# Editing a nanobody against a Streptomyces nuclear transport factor 2 family protein

The nanobody covered a patch of helices, strands and loops on a nuclear transport factor 2 family protein from an unclassified Streptomyces. Aromatic and aliphatic side chains made up much of this surface, with several arginines among them.

Target sequence: MTPTSEPAREAEPLHIAKKYVSCYNDQNYDELTAILHPRSFRFSHHNRGVYAESAAEFVELLRRMGAEVFPDRRFTAIRSAHVFDDVVLLDTRWSGRPIVTVPGRFEAGTELVMYIKSLIVVDDGVISEIRDHN

Starting nanobody: QVQLVESGGGLVQAGGSLRLSCAASGSIFRITDMGWYRQAPGKQRDFLAVITPGGSTIYADSVKGRFTISRDNAKNTAYLQMNSLKVEDTAVYYCAAIFRLFGGAIYWGQGTQVTVSS

In silico complex, binder last:
């Protein structure tokens, strides 16, 4: 692709949030770790609580999910993005086809589609918190 | 990291009962679904039961009425009470911690053998 114009510079928090999505999709865990706060990162779900209290715990959960449950999982679209100071609100489409059945949640071989809203907090150029709603 | 340790397996006569326990290490037990699966030699791993943090349960038809899943969130432990055991229940039983992360991530225990003799 030949560049035809210089793109407008996006806000740093939005750039970092998009990097999270791309690292997640590529299962690039080294690059993902590099954009997570090394000391204070946490990942939670609004109504379910804290799932990870460190970058290492979060990356391990994602690795297990990709290896053992949803090998092809990815964010298939960013439906909207809003930036307010150091906070990014993403609304995404997510999909994956599981290789194991958990009744009431998903069935092996049947595609699961979810719409996930993420609050992403950026601190000193890295992500310090991700809070998911779905 | 979450680790799951099953206990309570062993040899039991048909018609008997066993109670399996699954002790979870780690601070996130309270937000995971806990499940039990089993695998007999040469067969795929079969779902048995799952319980949410709030106590809602789903059972496989093959064990409904005979098996009861429960959890003690204060002790980070899940249980499978198995009654009216049959020779066909012979398998390795696995505990699962299921995270509601984008659809799910699963931590498995190492398994405990249950052998039902006639």
């Amino acid at each position: 692709m030949t560049p035809t114009s210089e793109p407008a510079r996006e806000a740093e928090p939005l750039h970092i949030a998009k990097k999270y999505v791309s690292c997640y999709n590529d299962q690039n865990y080294d690059e993902l770790t590099a954009i997570l706060h090394p000391r204070s990162f946490r990942f939670s779900h609004h109504n379910r609580g804290v799932y990870a209290e460190s970058a290492a715990e979060f990356v391990e959960l994602l690795r297990r999910m990709g290896a053992e449950v949803f090998p092809d999982r990815r964010f298939t679209a960013i439906r909207s993005a809003h930036v307010f100071d150091d906070v990014v609100l993403l609304d995404t489409r997510w999909s994956g086809r599981p290789i194991v059945t958990v009744p009431g949640r998903f069935e092996a071989g049947t595609e699961l589609v979810m719409y996930i809203k993420s609050l992403i907090v950026v601190d000193d150029g890295v992500i310090s918190e991700i809070r998911d709603h779905n | 990291q979450v680790q799951l340790v099953e206990s309570g397996g062993g040899l039991v006569q048909a018609g008997g009962s066993l109670r399996l326990s699954c002790a979870a290490s780690g601070s996130i037990f309270r937000i995971t679904d806990m499940g039990w699966y089993r695998q007999a030699p040469g067969k795929q791993r079969d779902f048995l039961a799952v319980i949410t943090p709030g106590g809602s349960t789903i059972y496989a038809d093959s064990v409904k009425g005979r098996f009861t899943i429960s959890r003690d969130n204060a002790k980070n432990t899940a249980y499978l009470q198995m009654n009216s055991l049959k020779v066909e229940d012979t398998a390795v039983y696995y505990c699962a911690a299921i995270f509601r992360l984008f659809g799910g991530a699963i931590y498995w225990g190492q398994g405990t053998q249950v052998t039902v003799s006639s």

Residues are numbered sequentially along each chain, not by an antibody scheme. Every structure and outcome here was computed, and none was measured in an assay.

At the start, the binder's CDR3 loop supplied most of the contacts, while its framework residues Tyr37 and Phe47 met the target loop at Thr101 and Pro103. Each candidate was made from, and compared with, the working design, meaning the best so far. Its swaps were carried forward only if it ranked higher.

## I98V+G103D

I98V+G103D was probably a far worse binder, by prediction. In CDR3, Ile98 had rested against target Val102, and Gly103 had skimmed a hydrophobic wall including target Phe70, Trp94 and Met114. The candidate could not be placed reliably. Burying a carboxylate by that wall may have been costly, although the shorter valine could also have contributed.

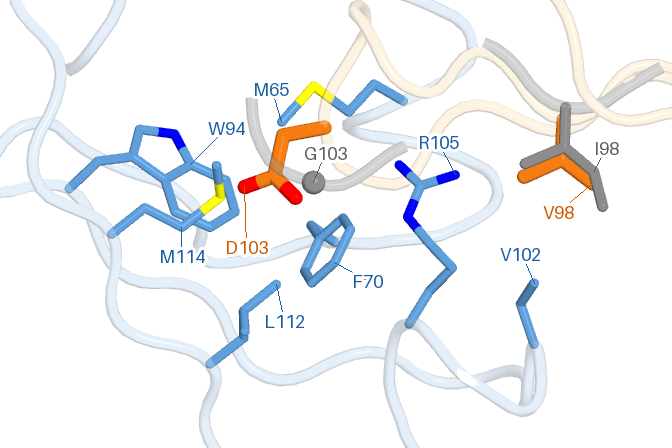
I98V+G103D laid onto the earlier pose near target Phe70, Trp94 and Val102, with old side chains gray, new ones orange and target residues blue. The close-ups each come from a single predicted structure, whose polar contacts are dashed; a bond that most other predictions lack is treated as absent in the text.

## F102N+G104A

F102N+G104A made predicted binding far stronger and became the working design. CDR3's Phe102 had filled a pocket that included target Tyr24, Phe43, Leu62, Trp94 and Ile116. Asparagine touched less of it but hydrogen-bonded to target Asp132, suggesting that this greasy pocket could reward a small polar group. Binder Ala104 settled against target Phe106, so neither swap could take sole credit.

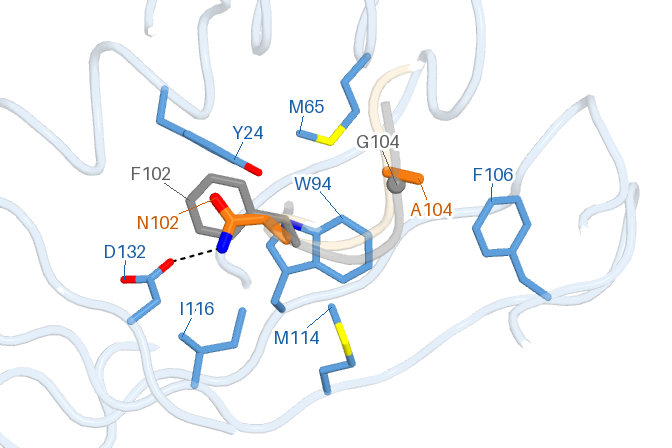
F102N+G104A with target Tyr24, Trp94, Phe106 and Asp132.

## F99M+R100G

With F99M+R100G in place, predicted binding fell steeply. Methionine preserved the contacts of CDR3's Phe99 with target Tyr51 and Leu61. Binder Arg100 had lain along target Arg48 and Arg105 despite their like charge. Glycine removed that repulsion, but the lost packing and looser backbone may have cost more.

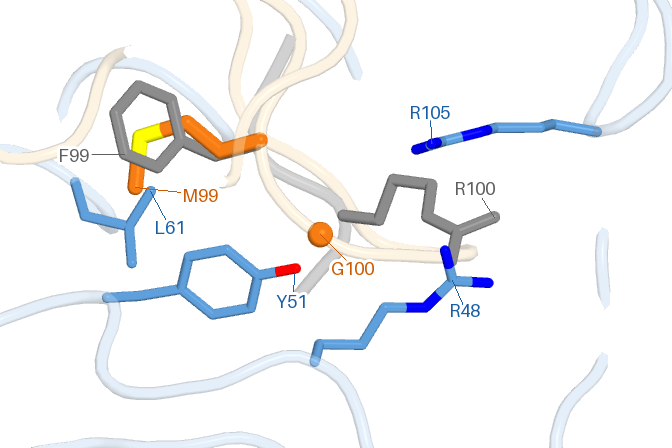
F99M+R100G with target Arg48, Tyr51, Leu61 and Arg105.

## N102L+A105V

In terms of predicted binding, N102L+A105V made the binder far inferior to the working design. Leucine resembles asparagine in size, but it offered nothing polar to the pocket and gave up target Asp132 and Trp94. Further along CDR3, Val105 added target Arg64 to alanine's contacts with Leu61 and Met65, possibly crowding that helix.

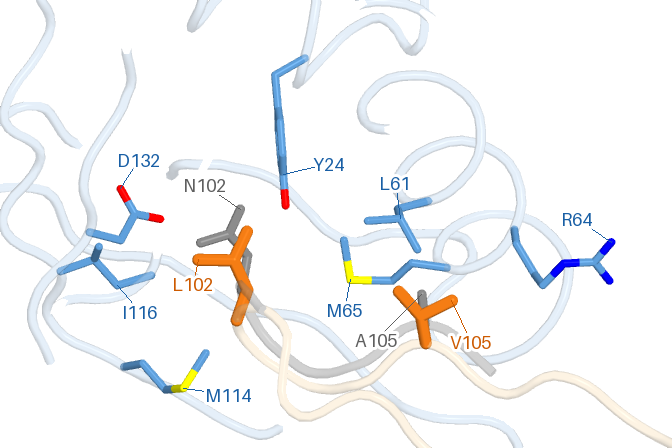
N102L+A105V with target Tyr24, Arg64, Met65 and Asp132.

## I98T+G103I

Prediction marked I98T+G103I as probably a far worse binder, with no dependable placement. Threonine put a hydroxyl where binder Ile98 had met target Val102. Isoleucine at 103 matched the neighboring wall chemically, which hinted that room mattered there, though the paired swap left this uncertain.

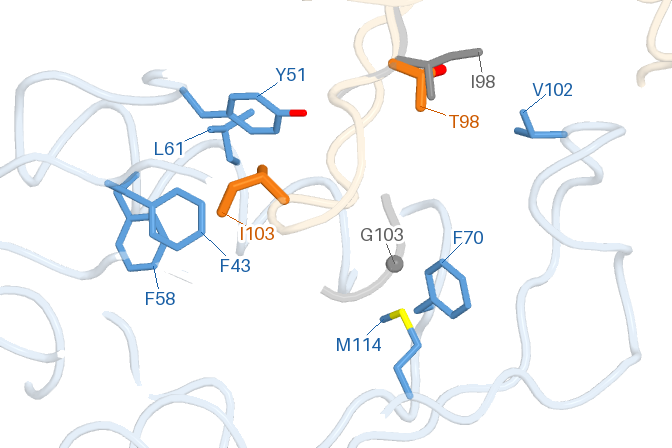
I98T+G103I laid onto the earlier pose near target Phe70, Val102 and Met114.

## L101E+A104V

L101E+A104V made modelled binding much weaker. CDR3's Leu101 had nestled among target Phe43, Tyr51, Leu61 and Met65. In a shifted pose, glutamate formed a salt bridge with target Arg48, and binder Val104 moved against target Phe70 and Trp94. The new ion pair apparently did not repay the loss of a hydrophobic anchor.

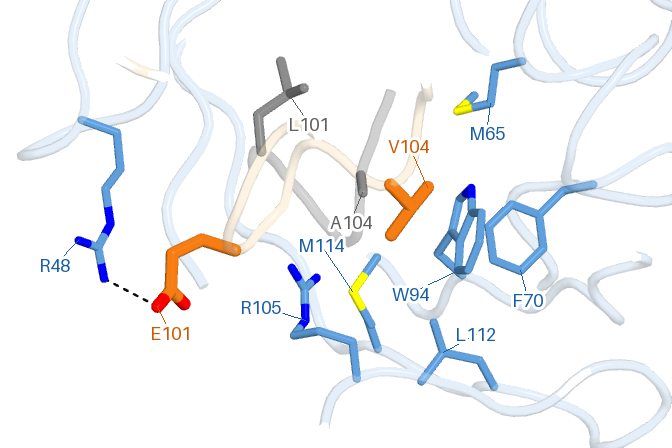
L101E+A104V, with the old binder laid onto the new pose, near target Arg48, Phe70 and Trp94.

## F99L+R100K

With F99L+R100K in place, expected binding fell. Leucine still met target Tyr51 and Leu61, and lysine still lay beside target Arg48 and Arg105, although its backbone no longer bonded to Arg48. Binder Leu101 and Ala105 both lost target Leu61. These modest changes did not clearly explain the decline.

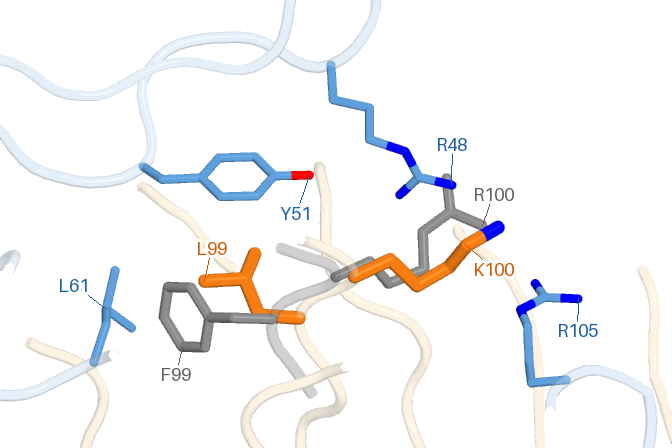
F99L+R100K with target Arg48, Tyr51, Leu61 and Arg105.

## A104R+I106Y

A104R+I106Y presumably left the binder far inferior in predicted binding, and no trustworthy complex emerged. CDR3's Ala104 and Ile106 had touched target Phe106 and Val69, respectively. Both replacements were larger and more polar, so either might have fitted poorly against those nonpolar partners.

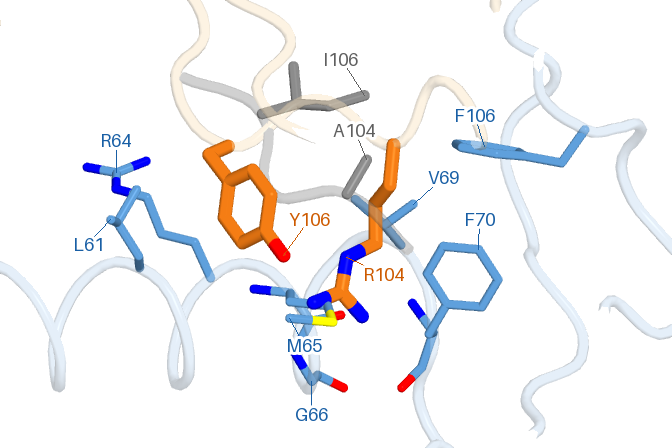
A104R+I106Y laid onto the earlier pose near target Val69, Phe70 and Phe106.

## D33G+L101I+N102F

D33G+L101I+N102F was computed to be a far worse binder. Glycine erased the salt bridge between CDR1's Asp33 and target Arg105. Binder Ile101 kept most of leucine's partners but lost target Leu61, while the restored Phe102 touched target Met114 and Ile116 without bonding to Asp132. Any of these losses could have mattered.

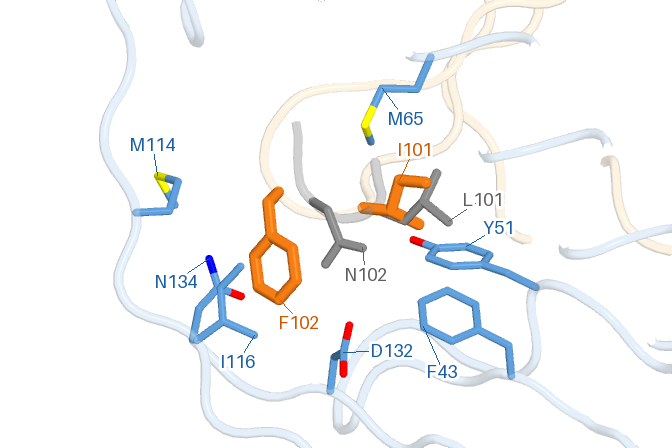
L101I and N102F with target Phe43, Met114, Ile116 and Asp132.

## D33Q+N102W

D33Q+N102W made predicted binding much weaker. Binder Gln33 reduced the salt bridge with target Arg105 to a hydrogen bond. Binder Trp102 filled the pocket extensively and even bonded to target Asp132. Broad contact plus that bond was therefore not enough, perhaps because the indole was too bulky or because the charge at 33 was missed.

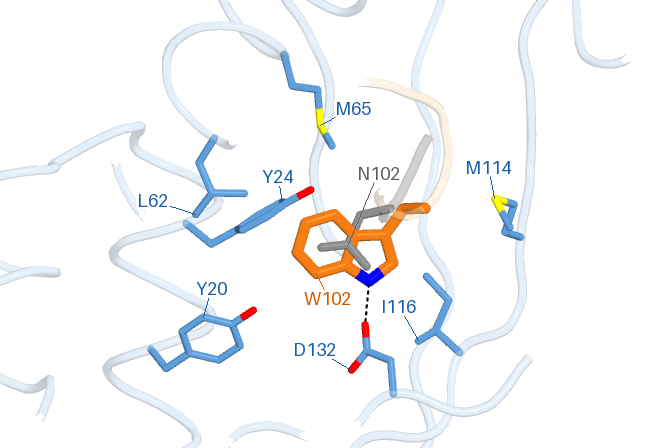
N102W with target Tyr24, Leu62, Met65 and Asp132.

## F99M+A105F

With F99M+A105F in place, computed binding dropped sharply. Binder Met99 again retained target Tyr51 and Leu61, and binder Phe105, like valine before it, added target Arg64. The contacts revealed no obvious defect, although a large ring at 105 may have held CDR3 awkwardly against the helix.

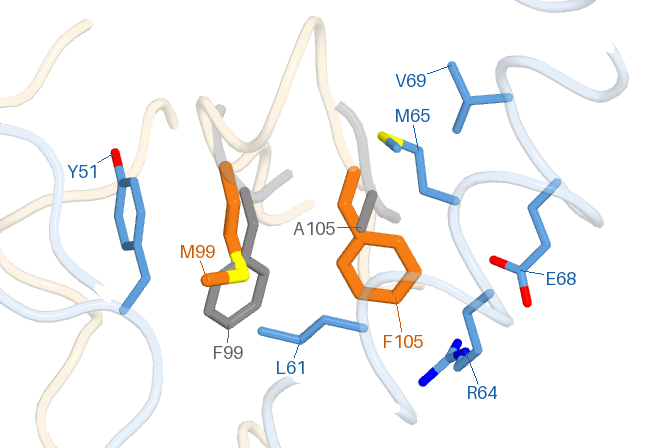
F99M+A105F with target Tyr51, Leu61, Arg64 and Met65.

## F99I+A104G

In predicted binding, F99I+A104G made the binder superior to the working design, which it replaced. Isoleucine kept target Tyr51 and Leu61, while the restored Gly104 only grazed target Phe106 and its neighbors. CDR3 shed a few contacts, but CDR1 drew in, with Ile28 reaching target Tyr51 and Ile31 reaching target Arg48 and Gly49. Trimming CDR3 may have let both loops seat together. Glycine's return also suggested that Asn102 had driven the earlier gain.

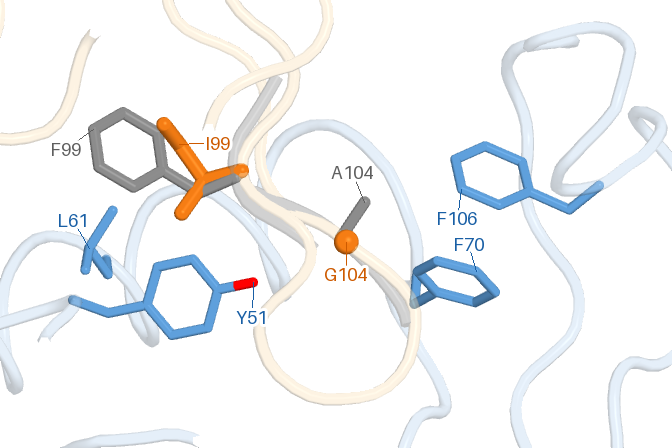
F99I+A104G with target Tyr51, Leu61, Phe70 and Phe106.

## R100S+G103W

R100S+G103W was probably a far worse binder, according to a prediction that found no convincing arrangement. Serine was too short to reproduce binder Arg100's packing along the target arginines. Tryptophan put the largest side chain where binder Gly103 had slipped past target Phe70 and Trp94, making crowding a plausible cause.

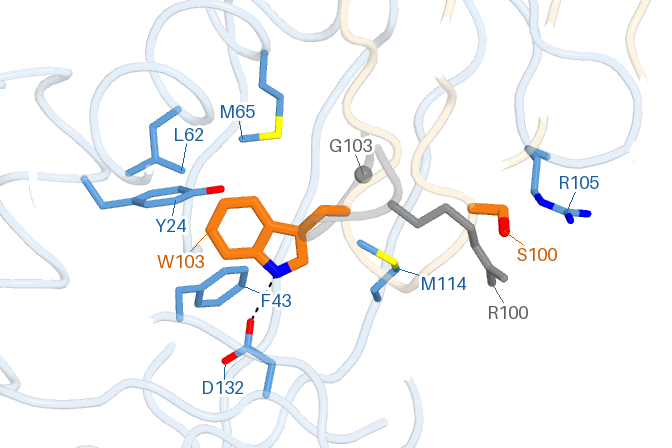
R100S+G103W near target Tyr24, Met65, Arg105 and Met114.

## I99K+A105P

I99K+A105P made expected binding far weaker. Binder Lys99 abandoned target Tyr51 and Leu61 for a hydrogen bond to the backbone of target Gly49. Binder Pro105 touched target Leu61 and Met65, but proline also constrains a loop. The pose shifted and CDR1 lost its recent gains, consistent with a need for a nonpolar residue at 99.

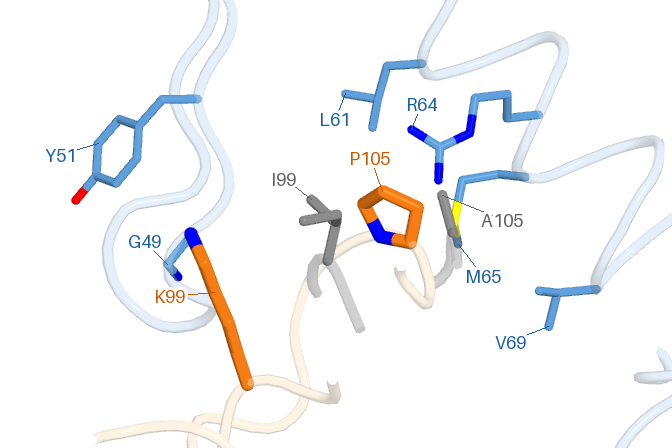
I99K+A105P with target Gly49, Tyr51, Leu61 and Met65.

## G103A+G104S

With G103A+G104S in place, modelled binding fell a long way. Binder Ala103 pressed against target Phe70 and Trp94, and binder Ser104 met target Phe106. Both hydrogen-bonded to target Arg105. Yet binder Asn102 lost target Trp94, and CDR1 loosened. Even small additions seemed to disturb this turn, perhaps because it relied on backbone angles that glycine adopts easily.

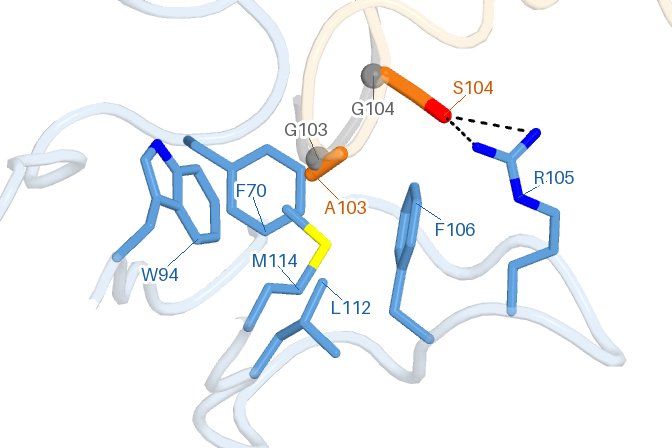
G103A+G104S with target Phe70, Trp94, Arg105 and Phe106.

## S27K+N102S+Y107I

In terms of predicted binding, S27K+N102S+Y107I made the binder superior to the working design, and all three swaps were kept. CDR1's Ser27 had scarcely reached target Glu53, whereas lysine formed a salt bridge with it. Binder Ser102 retained asparagine's hydrogen bond to target Tyr24 but gave up Asp132, so the latter bond appeared dispensable. CDR3's Ile107 preserved tyrosine's contacts with target Leu61 and Arg64, and binder Ile31 gained backbone hydrogen bonds to target Arg48 and Tyr51. The gain could not be assigned to any one swap.

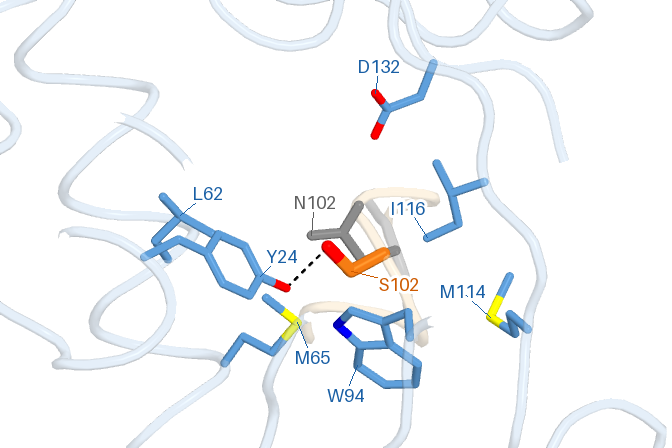
N102S with target Tyr24, Met65, Trp94 and Asp132.

## The resulting design

This last candidate, carrying S27K+F99I+F102S+Y107I relative to the start, was the best overall. It was predicted to bind far better than the starting nanobody, through a confidently modelled interface.

Final nanobody: QVQLVESGGGLVQAGGSLRLSCAASGKIFRITDMGWYRQAPGKQRDFLAVITPGGSTIYADSVKGRFTISRDNAKNTAYLQMNSLKVEDTAVYYCAAIIRLSGGAIIWGQGTQVTVSS

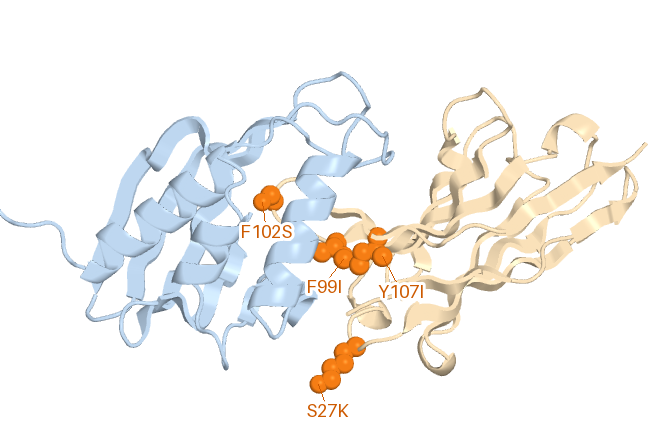
The final complex, with the target pale blue, the binder pale orange and side chains that differ from the start as orange spheres.

## What the target wanted from a binder

Because swaps always came in groups, these preferences are inferences. The predictions favored a hydrophobic core in CDR3: Leu101 among target Phe43, Leu61 and Met65, and Ile99 against target Tyr51 and Leu61. Isoleucines at binder positions 98, 106 and 107 flanked it, while the framework held the target loop from Val100 to Pro103. At binder position 102, a small polar side chain able to bond to target Tyr24 or Asp132 fared better than leucine or an aromatic ring.

The favored binder also kept Gly103, Gly104 and Ala105 compact, and retained the long Arg100 despite nearby positive charges. In CDR1, Ile28 and Ile31 covered target Tyr51, Lys27 paired with target Glu53, and Asp33 paired with a target arginine, ultimately Arg48.

The predictions counseled against charge at binder positions 99 and 101, replacing Gly103, adding bulk at 104 or 105, and shortening Arg100 or neutralizing Asp33. Extra contacts alone were a poor guide, and the favored designs paired a compact CDR3 tip with well-placed hydrophobic anchors.